Q: The target is a ubiquinone-binding protein from Fastidiosibacteraceae, or possibly one domain of it: MTTIHRTALVEYSAKEMYDLVNDIDKYPQFLPMCQAVEVHMHTETEAEATLKIAKGGVKIDFGTHNDMIPNKEIKIRLIKGPFKRLLGVWHFIPLNDKACKVTLDLEFEFSSKVMALALGVVFNTLANTMLDAFCKRAKTVYGAEAV

The starting nanobody, numbered sequentially like the target, is: EVQLVESGGGVVQPGGSLRLSCAASGFTISDHIMYWYRQAAGIERELIASIIDEGLTAYVDSVKGRFTISRDNSENTMYLQMNSLRAEDTGLYYCAKLNYVTISSPEDLGDGNIVWGQGTLVTVSS

Co-folded model of the target and the binder:
């Protein structure tokens, strides 16, 4: 069982950061190791997608179901992949109209010790850098100042 | 042609050290996750260490703290520094990379998806 807790204080609203994380189709543009995404369903409160992660000649496909509370929370559970379990929660907590606290909590366990050794470096790298990637993306999408 | 060539094996006393090398050709080592396996007589190959670019590494419990995987991308070479060697570390040591493959189950890590070197023998004996 691996647990990851990441927190960022950002000068973007909770809605702005929620929208970035919820815009799953855009992940391949900026999320490290994300080669492609297939979005199967996406409503205001639910989404299903397959994320295709690739690094170093290794590909991991995993499918997730997201349950969302708009602008506040995204809960992630595993549908398929090389995991015995995977659960995640994003929280977007307003500090004011232009700033928020973003948290990511992940729990996961690979289906075997061999899978953990073979794939753990790839997935642990993604999991530990994911929030930072969204923070950098926010600067690209929202933070462009006039020259 | 993709090729992996191990070297640095030998005979060493318990508690001793060896450094194994894996010279890669036909591909750029920094583009791949690289692996070390070992095989003792009469048992199947065991995955013992992995490395991704930027020095991120993983180890099986039996070697953690004693072995260090590393690589030199400018020399296209991977290394395994083995310290505090024990009799149970005796075996044939292989470097490996995976062919481009989607991994969803342990069966996907079968021999047909792995490019191997020829191996280098490590003998730990008093």
């Amino acid at each position: 069982m691996t647990t990851i807790h990441r927190t960022a204080l950002v000068e973007y609203s909770a809605k702005e950061m929620y929208d970035l994380v919820n815009d799953i189709d855009k992940y391949p543009q900026f999320l490290p190791m994300c080669q492609a995404v297939e979005v199967h369903m996406h409503t205001e409160t639910e989404a299903e997608a397959t994320l295709k992660i690739a690094k170093g000649g290794v590909k991991i496909d995993f499918g997730t179901h997201n349950d969302m509370i708009p602008n506040k929370e995204i809960k992630i559970r595993l549908i398929k992949g090389p995991f015995k379990r995977l659960l995640g929660v994003w929280h977007f907590i307003p500090l004011n109209d232009k700033a928020c606290k973003v948290t990511l909590d992940l729990e996961f366990e690979f289906s075997s010790k061999v899978m953990a050794l073979a794939l753990g470096v790839v997935f642990n790298t993604l999991a530990n850098t994911m929030l930072d990637a969204f923070c950098k993306r926010a600067k690209t999408v929202y933070g462009a100042e006039a020259v | 042609e993709v090729q992996l060539v191990e070297s640095g094996g030998g005979v060493v006393q318990p508690g001793g050290s060896l450094r194994l090398s894996c010279a890669a050709s036909g591909f750029t080592i920094s583009d791949h996750i690289m692996y070390w396996y070992r095989q003792a007589a009469g048992i199947e190959r065991e995955l013992i260490a992995s490395i991704i670019d930027e020095g991120l590494t993983a180890y099986v419990d039996s070697v953690k703290g004693r072995f260090t995987i590393s690589r030199d991308n400018s020399e296209n070479t991977m290394y395994l520094q083995m310290n505090s060697l024990r009799a149970e570390d005796t075996g044939l040591y292989y470097c490996a990379k995976l062919n481009y493959v989607t991994i969803s189950s342990p069966e996907d890590l079968g021999d047909g998806n792995i490019v191997w070197g020829q191996g280098t023998l490590v003998t730990v004996s008093s």

A: The structures and binding effects that follow, however plausible, are computed rather than measured.

Q: The binder's Thr57, in CDR2, only grazes the target's Val121. Does methionine in its place leave binding better or worse?

A: Neither; predicted binding looks about equal. Methionine also just brushes Val121, so its extra length seems to add little. The starting sequence remains the working design.

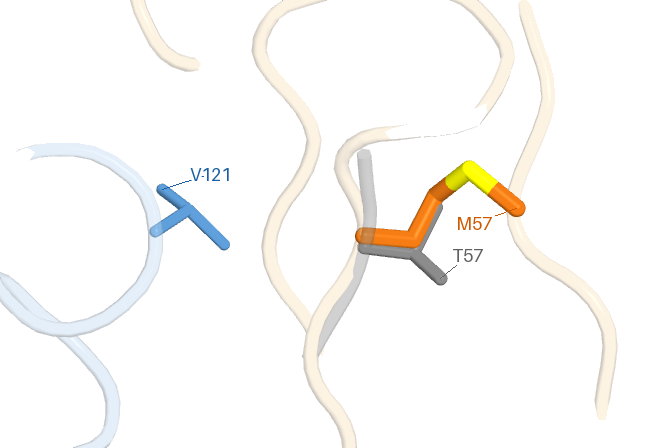
Methionine (orange) in place of Thr57 (gray), with the target's Val121 (blue). In every panel, a dashed line is a polar contact in that particular model; some don't hold up in repeat predictions, and the text doesn't count them.

Q: His32, in CDR1, rests on the target's Gly56. What happens with tyrosine in its place?

A: Predicted binding stays level, and histidine stays. Tyrosine reaches the target's Gly56 and Gly57, and the binder's Ile103 picks up the target's Val58, apparently to little benefit.

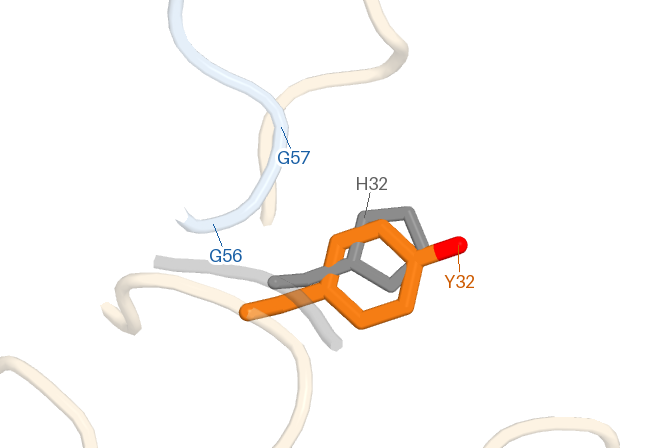
Tyrosine in place of His32, with the target's Gly56 and Gly57.

Q: Ile33, in CDR1, touches the target's Gly56, Val58 and Val122, with a backbone hydrogen bond to Gly56. Is phenylalanine there likely to reinforce the interaction?

A: No, it is predicted to be left as is. The ring keeps those contacts, and the binder's Val101 gains one with Val58. Either hydrophobic side chain seems to fit this design, and isoleucine stays.

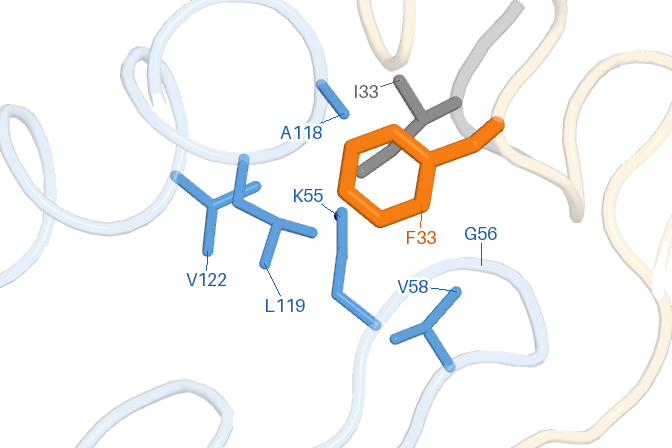
Phenylalanine in place of Ile33, with target residues including Gly56, Val58 and Val122.

Q: Thr102, in CDR3, lies against the target's Asp61. Is binding better or worse with isoleucine in its place?

A: About equal, by prediction. Isoleucine leaves Asp61 and only skims the target's Lys59, suggesting that the lost contact matters little. Threonine is retained.

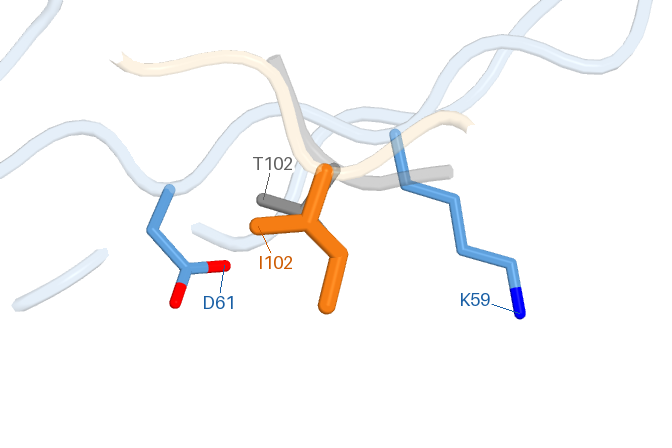
Isoleucine in place of Thr102, with the target's Lys59 and Asp61.

Q: Ile52, in CDR2, meets the target's Lys55, Val121 and Val122. What happens when the binder carries valine there?

A: Modelled binding stays level. The shorter side chain keeps Lys55 and Val121 and gives up Val122 at no apparent cost. The working design is unchanged.

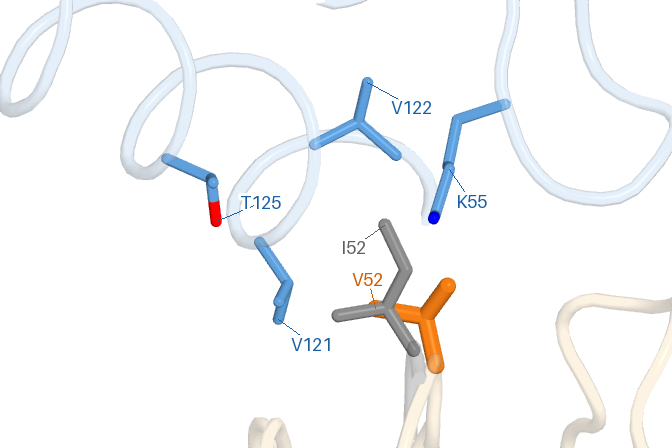
Valine in place of Ile52, with the target's Lys55, Val121, Val122 and Thr125.

Q: Pro106, in CDR3, scarcely reaches the target's Met115. Is glutamate in its place likely to reinforce the interaction?

A: Yes, the prediction is stronger binding, and this becomes the working design. Glutamate hydrogen-bonds to the target's Ser112 and lies against Val114 and Met115, while the binder's own Asp61 gains a salt bridge with the target's Lys113. A longer, polar side chain probably helps anchor the loop at the start of this target helix.

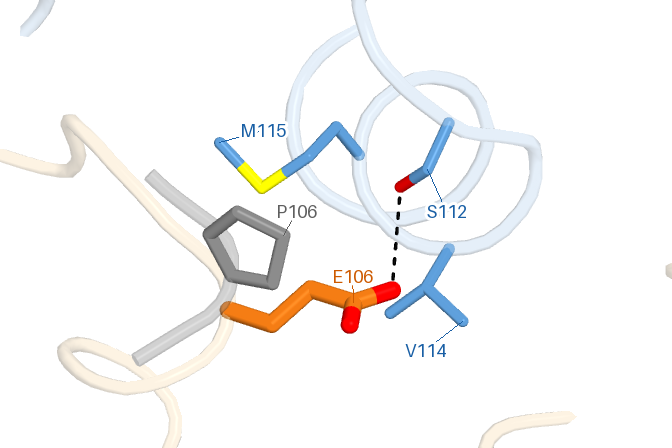
Glutamate in place of Pro106, with the target's Ser112, Val114 and Met115.

Q: The binder's Tyr35 sits on the target's Ala118 and hydrogen-bonds to its backbone. Does aspartate in its place bind better or worse?

A: Far worse in the prediction, with no reliable bound arrangement, so tyrosine stays. Aspartate is probably too short to supply either contact, and its charge would face a nonpolar surface.

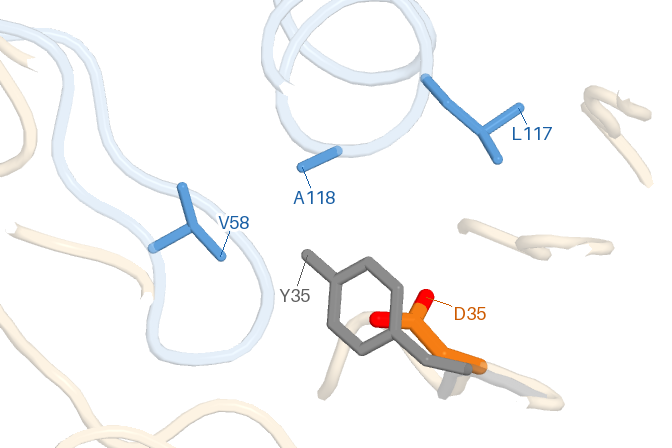
Aspartate in place of Tyr35, with the target's Val58, Leu117 and Ala118.

Q: The binder's Ile33 now touches the target's Val121 as well as Gly56, Val58 and Val122. What happens with phenylalanine there in this design?

A: Predicted binding deteriorates sharply, and the replacement is dropped. The binder cannot be placed with confidence, so no contacts explain the loss. Perhaps the fit with Glu106 leaves less room for a ring that was tolerated before.

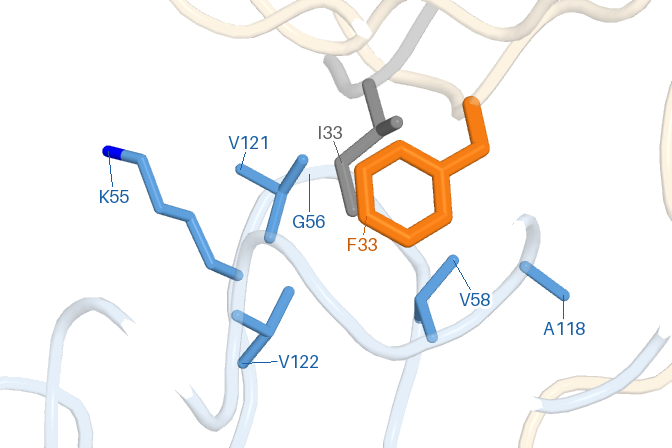
Phenylalanine in place of Ile33, with target residues including Gly56, Val58, Val121 and Val122.

Q: Consider glutamate in place of Asp53, isoleucine in place of Ser104 and phenylalanine in place of Leu109. On the target, Asp53 grazes Lys55, Ser104 brushes Pro82 and Met115, and Leu109 rests on Ala118. Do the three together reinforce the interaction?

A: No, they are predicted to undermine it, and none is kept. All three add bulk, which may crowd the interface, but there is no dependable structure and no single replacement can be blamed.

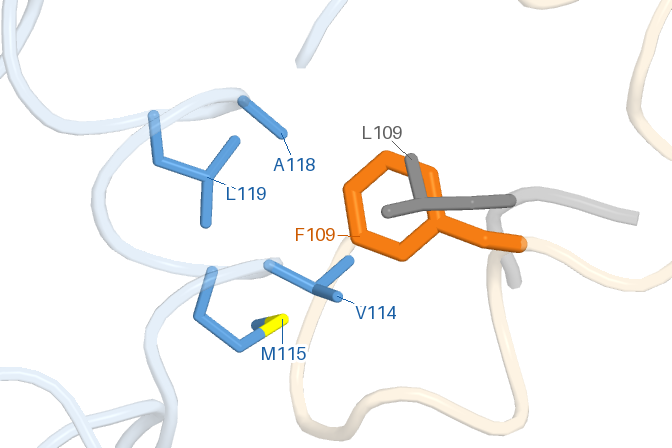
Phenylalanine in place of Leu109, with the target's Val114, Met115, Ala118 and Leu119.

Q: Val101, in CDR3, makes backbone hydrogen bonds with the target's Gly57 and Lys59. Is tryptophan there better or worse?

A: Predicted binding is much worse, so valine stays. No convincing complex emerges; the large ring may keep the two backbones from pairing.

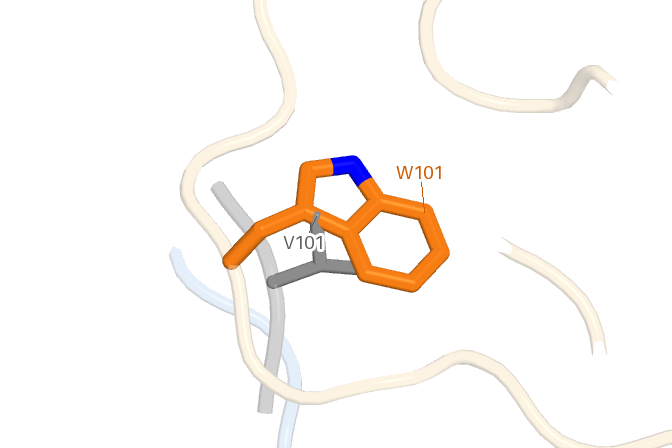
Tryptophan in place of Val101, with no target residue close enough to be drawn.

Q: Ser105, in CDR3, has only a glancing contact with the target's Met115. What happens with phenylalanine in its place?

A: Binding is expected to deteriorate, and serine stays. The binder's placement is uncertain, leaving the cause unclear, though the loop may need a small or polar residue here.

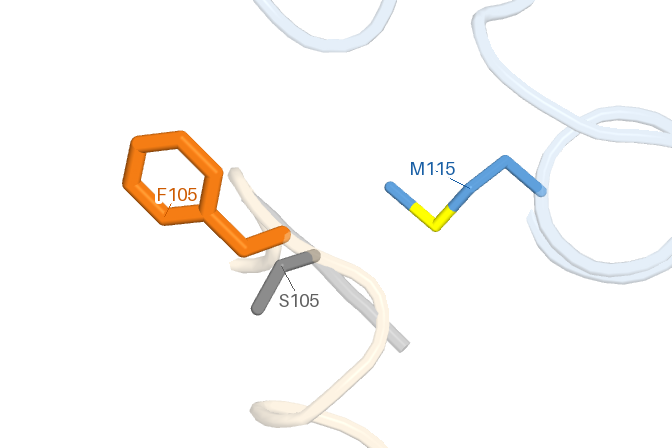
Phenylalanine in place of Ser105, with the target's Met115.

Q: Is the interaction likely to be reinforced by aspartate in place of Leu109, which leans on the target's Ala118?

A: No, it is predicted to be badly undermined, with no trustworthy bound structure. Trading hydrophobic packing for a charge beside the target's nonpolar helix is probably costly. Leucine is retained.

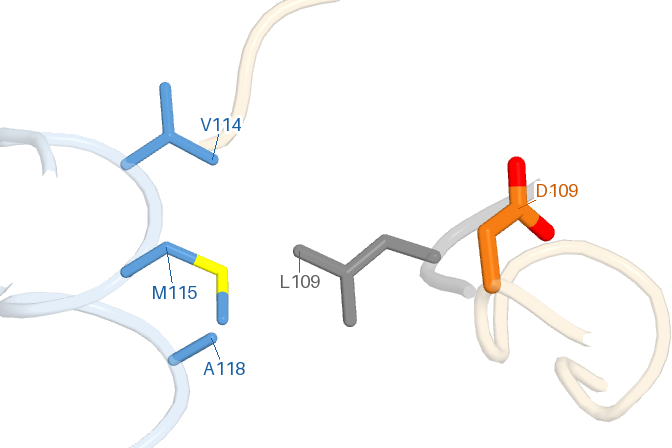
Aspartate in place of Leu109, laid onto the earlier design's pose, with the target's Val114, Met115 and Ala118.

Q: Take phenylalanine in place of Leu56, glutamate in place of Leu98 and serine in place of Tyr100. On the target, Leu56 skims Val121 and Thr125, Leu98 touches Val58, and Tyr100 lies on Gly57 with a backbone hydrogen bond. Better or worse?

A: Far better, by prediction, and all three enter the working design. The binder shifts, and its Phe56 spreads across the target's Met33, Lys55, Val121, Val122 and Thr125, while Glu98 and Ser100 make no lasting target contact. The binder's Ser30 now bonds to the backbone of Gly57, and its Leu47 reaches the target's Val114. Its Ile33 trades the target's Gly56 and Val121 for Ala118. The ring's broad, largely hydrophobic contact plausibly helps, but the credit cannot be divided among the three.

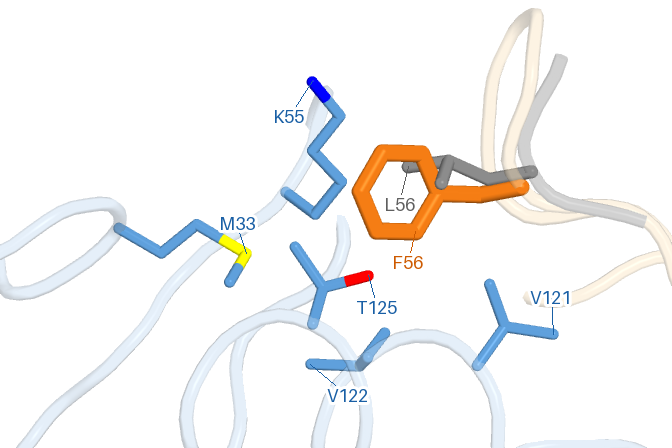
Phenylalanine in place of Leu56, the old binder laid onto the new pose, with the target's Met33, Lys55, Val121, Val122 and Thr125.

Q: Asp53, in CDR2, now presses against the target's Lys55 and forms a salt bridge with it. What happens with proline there?

A: Computed binding deteriorates greatly, with no reliable placement, so aspartate stays. Proline removes the charge and constrains the backbone, which may distort the loop.

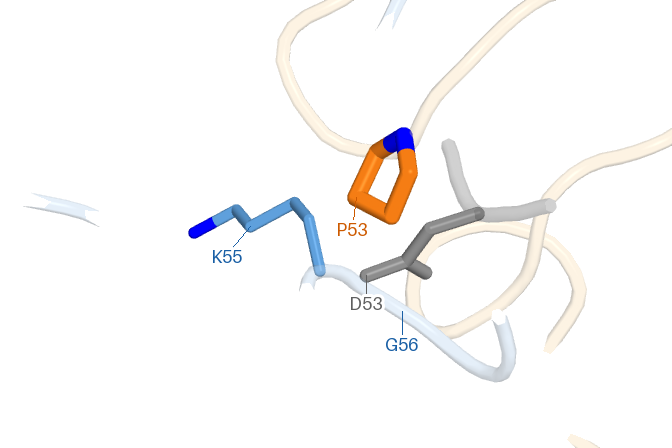
Proline in place of Asp53, with the target's Lys55 and Gly56.

Q: Is glutamine in place of that same salt-bridging Asp53 likely to reinforce the interaction?

A: No, predicted binding is left about as is, and aspartate stays. Glutamine only grazes the target's Thr125. The binder shifts, losing some contacts, while its Ser30 hydrogen-bonds to the target's Lys55 and its Asp31 and His32 engage Gly56. The salt bridge thus seems replaceable, pointing to backbone shape as proline's problem.

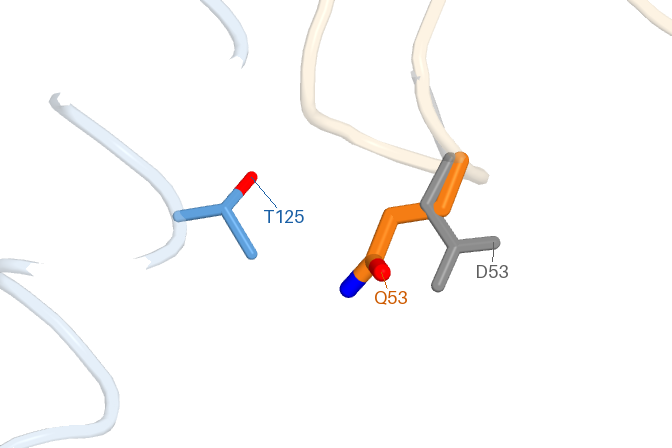
Glutamine in place of Asp53, the old binder laid onto the new pose, with the target's Thr125.

Q: The binder's Ile52 now contacts the target's Lys55 and Val58. Does valine there leave this design better or worse?

A: Better in predicted binding, and valine joins the working design. It keeps both contacts and adds the target's Val122, although the binder's Phe56 loses the target's Met33. Since this replacement was neutral earlier, the smaller side chain probably suits the shifted interface in particular.

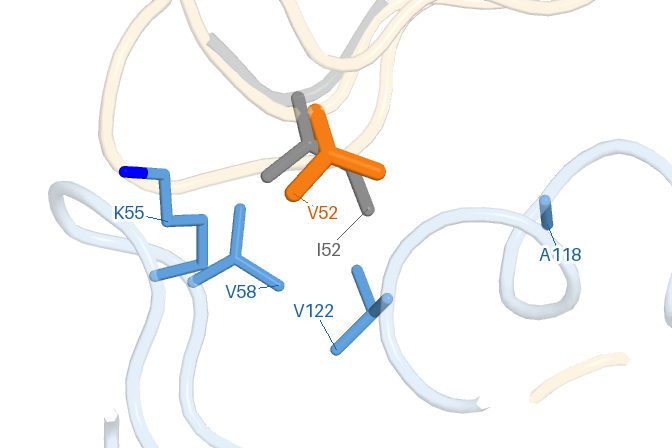
Valine in place of Ile52, with the target's Lys55, Val58, Ala118 and Val122.

Q: The binder's Ile33 now sits against the target's Val58 and Ala118. What happens with phenylalanine in this setting?

A: Predicted binding falls steeply, so isoleucine stays. The ring meets the target's Val58, Leu119 and Val122, but the binder's Ser50 loses its hydrogen bond to the target's Leu117. Its Val52 and Thr102 also leave the target's Val122 and Asp61, respectively. The added bulk may pry neighbouring contacts apart.

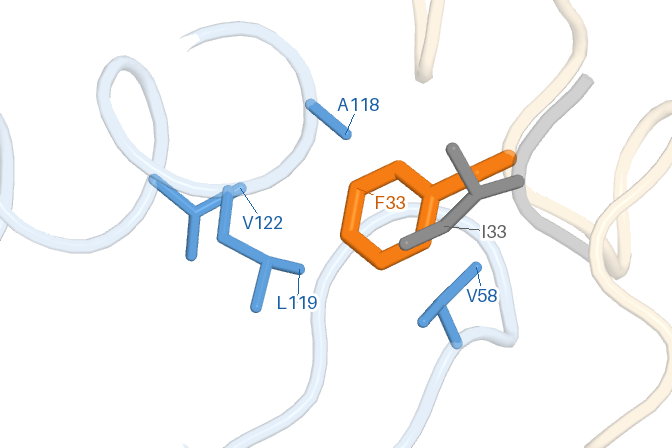
Phenylalanine in place of Ile33, with the target's Val58, Ala118, Leu119 and Val122.

Q: Tyr59, in CDR2, just brushes the target's Leu117. Is arginine in its place likely to reinforce the interaction?

A: No, modelled binding is much the same, and tyrosine stays. Arginine touches Leu117 just as lightly, suggesting a peripheral position.

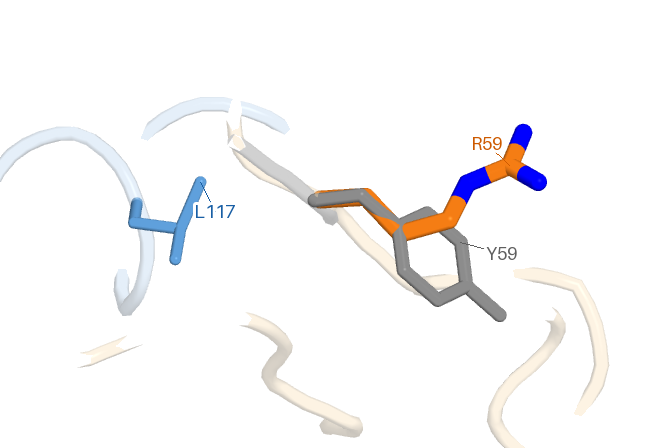
Arginine in place of Tyr59, with the target's Leu117.

Q: Which design comes out best overall?

A: The one carrying Val52, Phe56, Glu98, Ser100 and Glu106: EVQLVESGGGVVQPGGSLRLSCAASGFTISDHIMYWYRQAAGIERELIASIVDEGFTAYVDSVKGRFTISRDNSENTMYLQMNSLRAEDTGLYYCAKENSVTISSEEDLGDGNIVWGQGTLVTVSS

It is predicted to bind far better than the starting nanobody, with moderate confidence in the modelled interface.

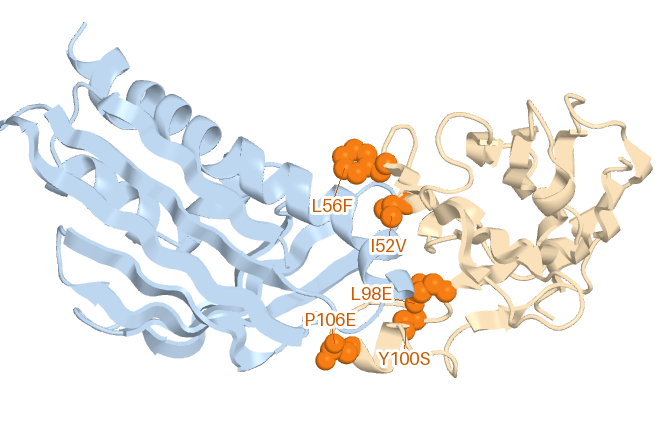
The final complex, target pale blue and binder pale orange, with side chains that differ from the start as orange spheres.

Q: What does this target want from a binder?

A: The predictions favor hydrophobic cover over the target's helical face from Val114 to Thr125 and the nearby Val58. The binder supplies it through compact branched side chains at 33 and 52, aromatic rings at 35 and 56, and leucines at 47 and 109, though Phe56 is supported only as part of a triple replacement.

Polar contacts surround that patch. The binder's Ile103 pairs its backbone with the target's Lys59 and Asp61, while Ser30 and Ser50 bond to the target's backbone at Gly57 and Leu117, respectively. Glutamate is favored at 106, where it ends up hydrogen-bonded to the target's Ser111 and against Pro82, Phe83 and Met115. Position 53 accepts aspartate or glutamine.

The predictions disfavor aspartate at binder positions 35 and 109, proline at 53, and large rings at 101, 105 and, in the improved designs, 33. As positions 33 and 52 show, a replacement that is neutral in one design can hurt or help once other residues change.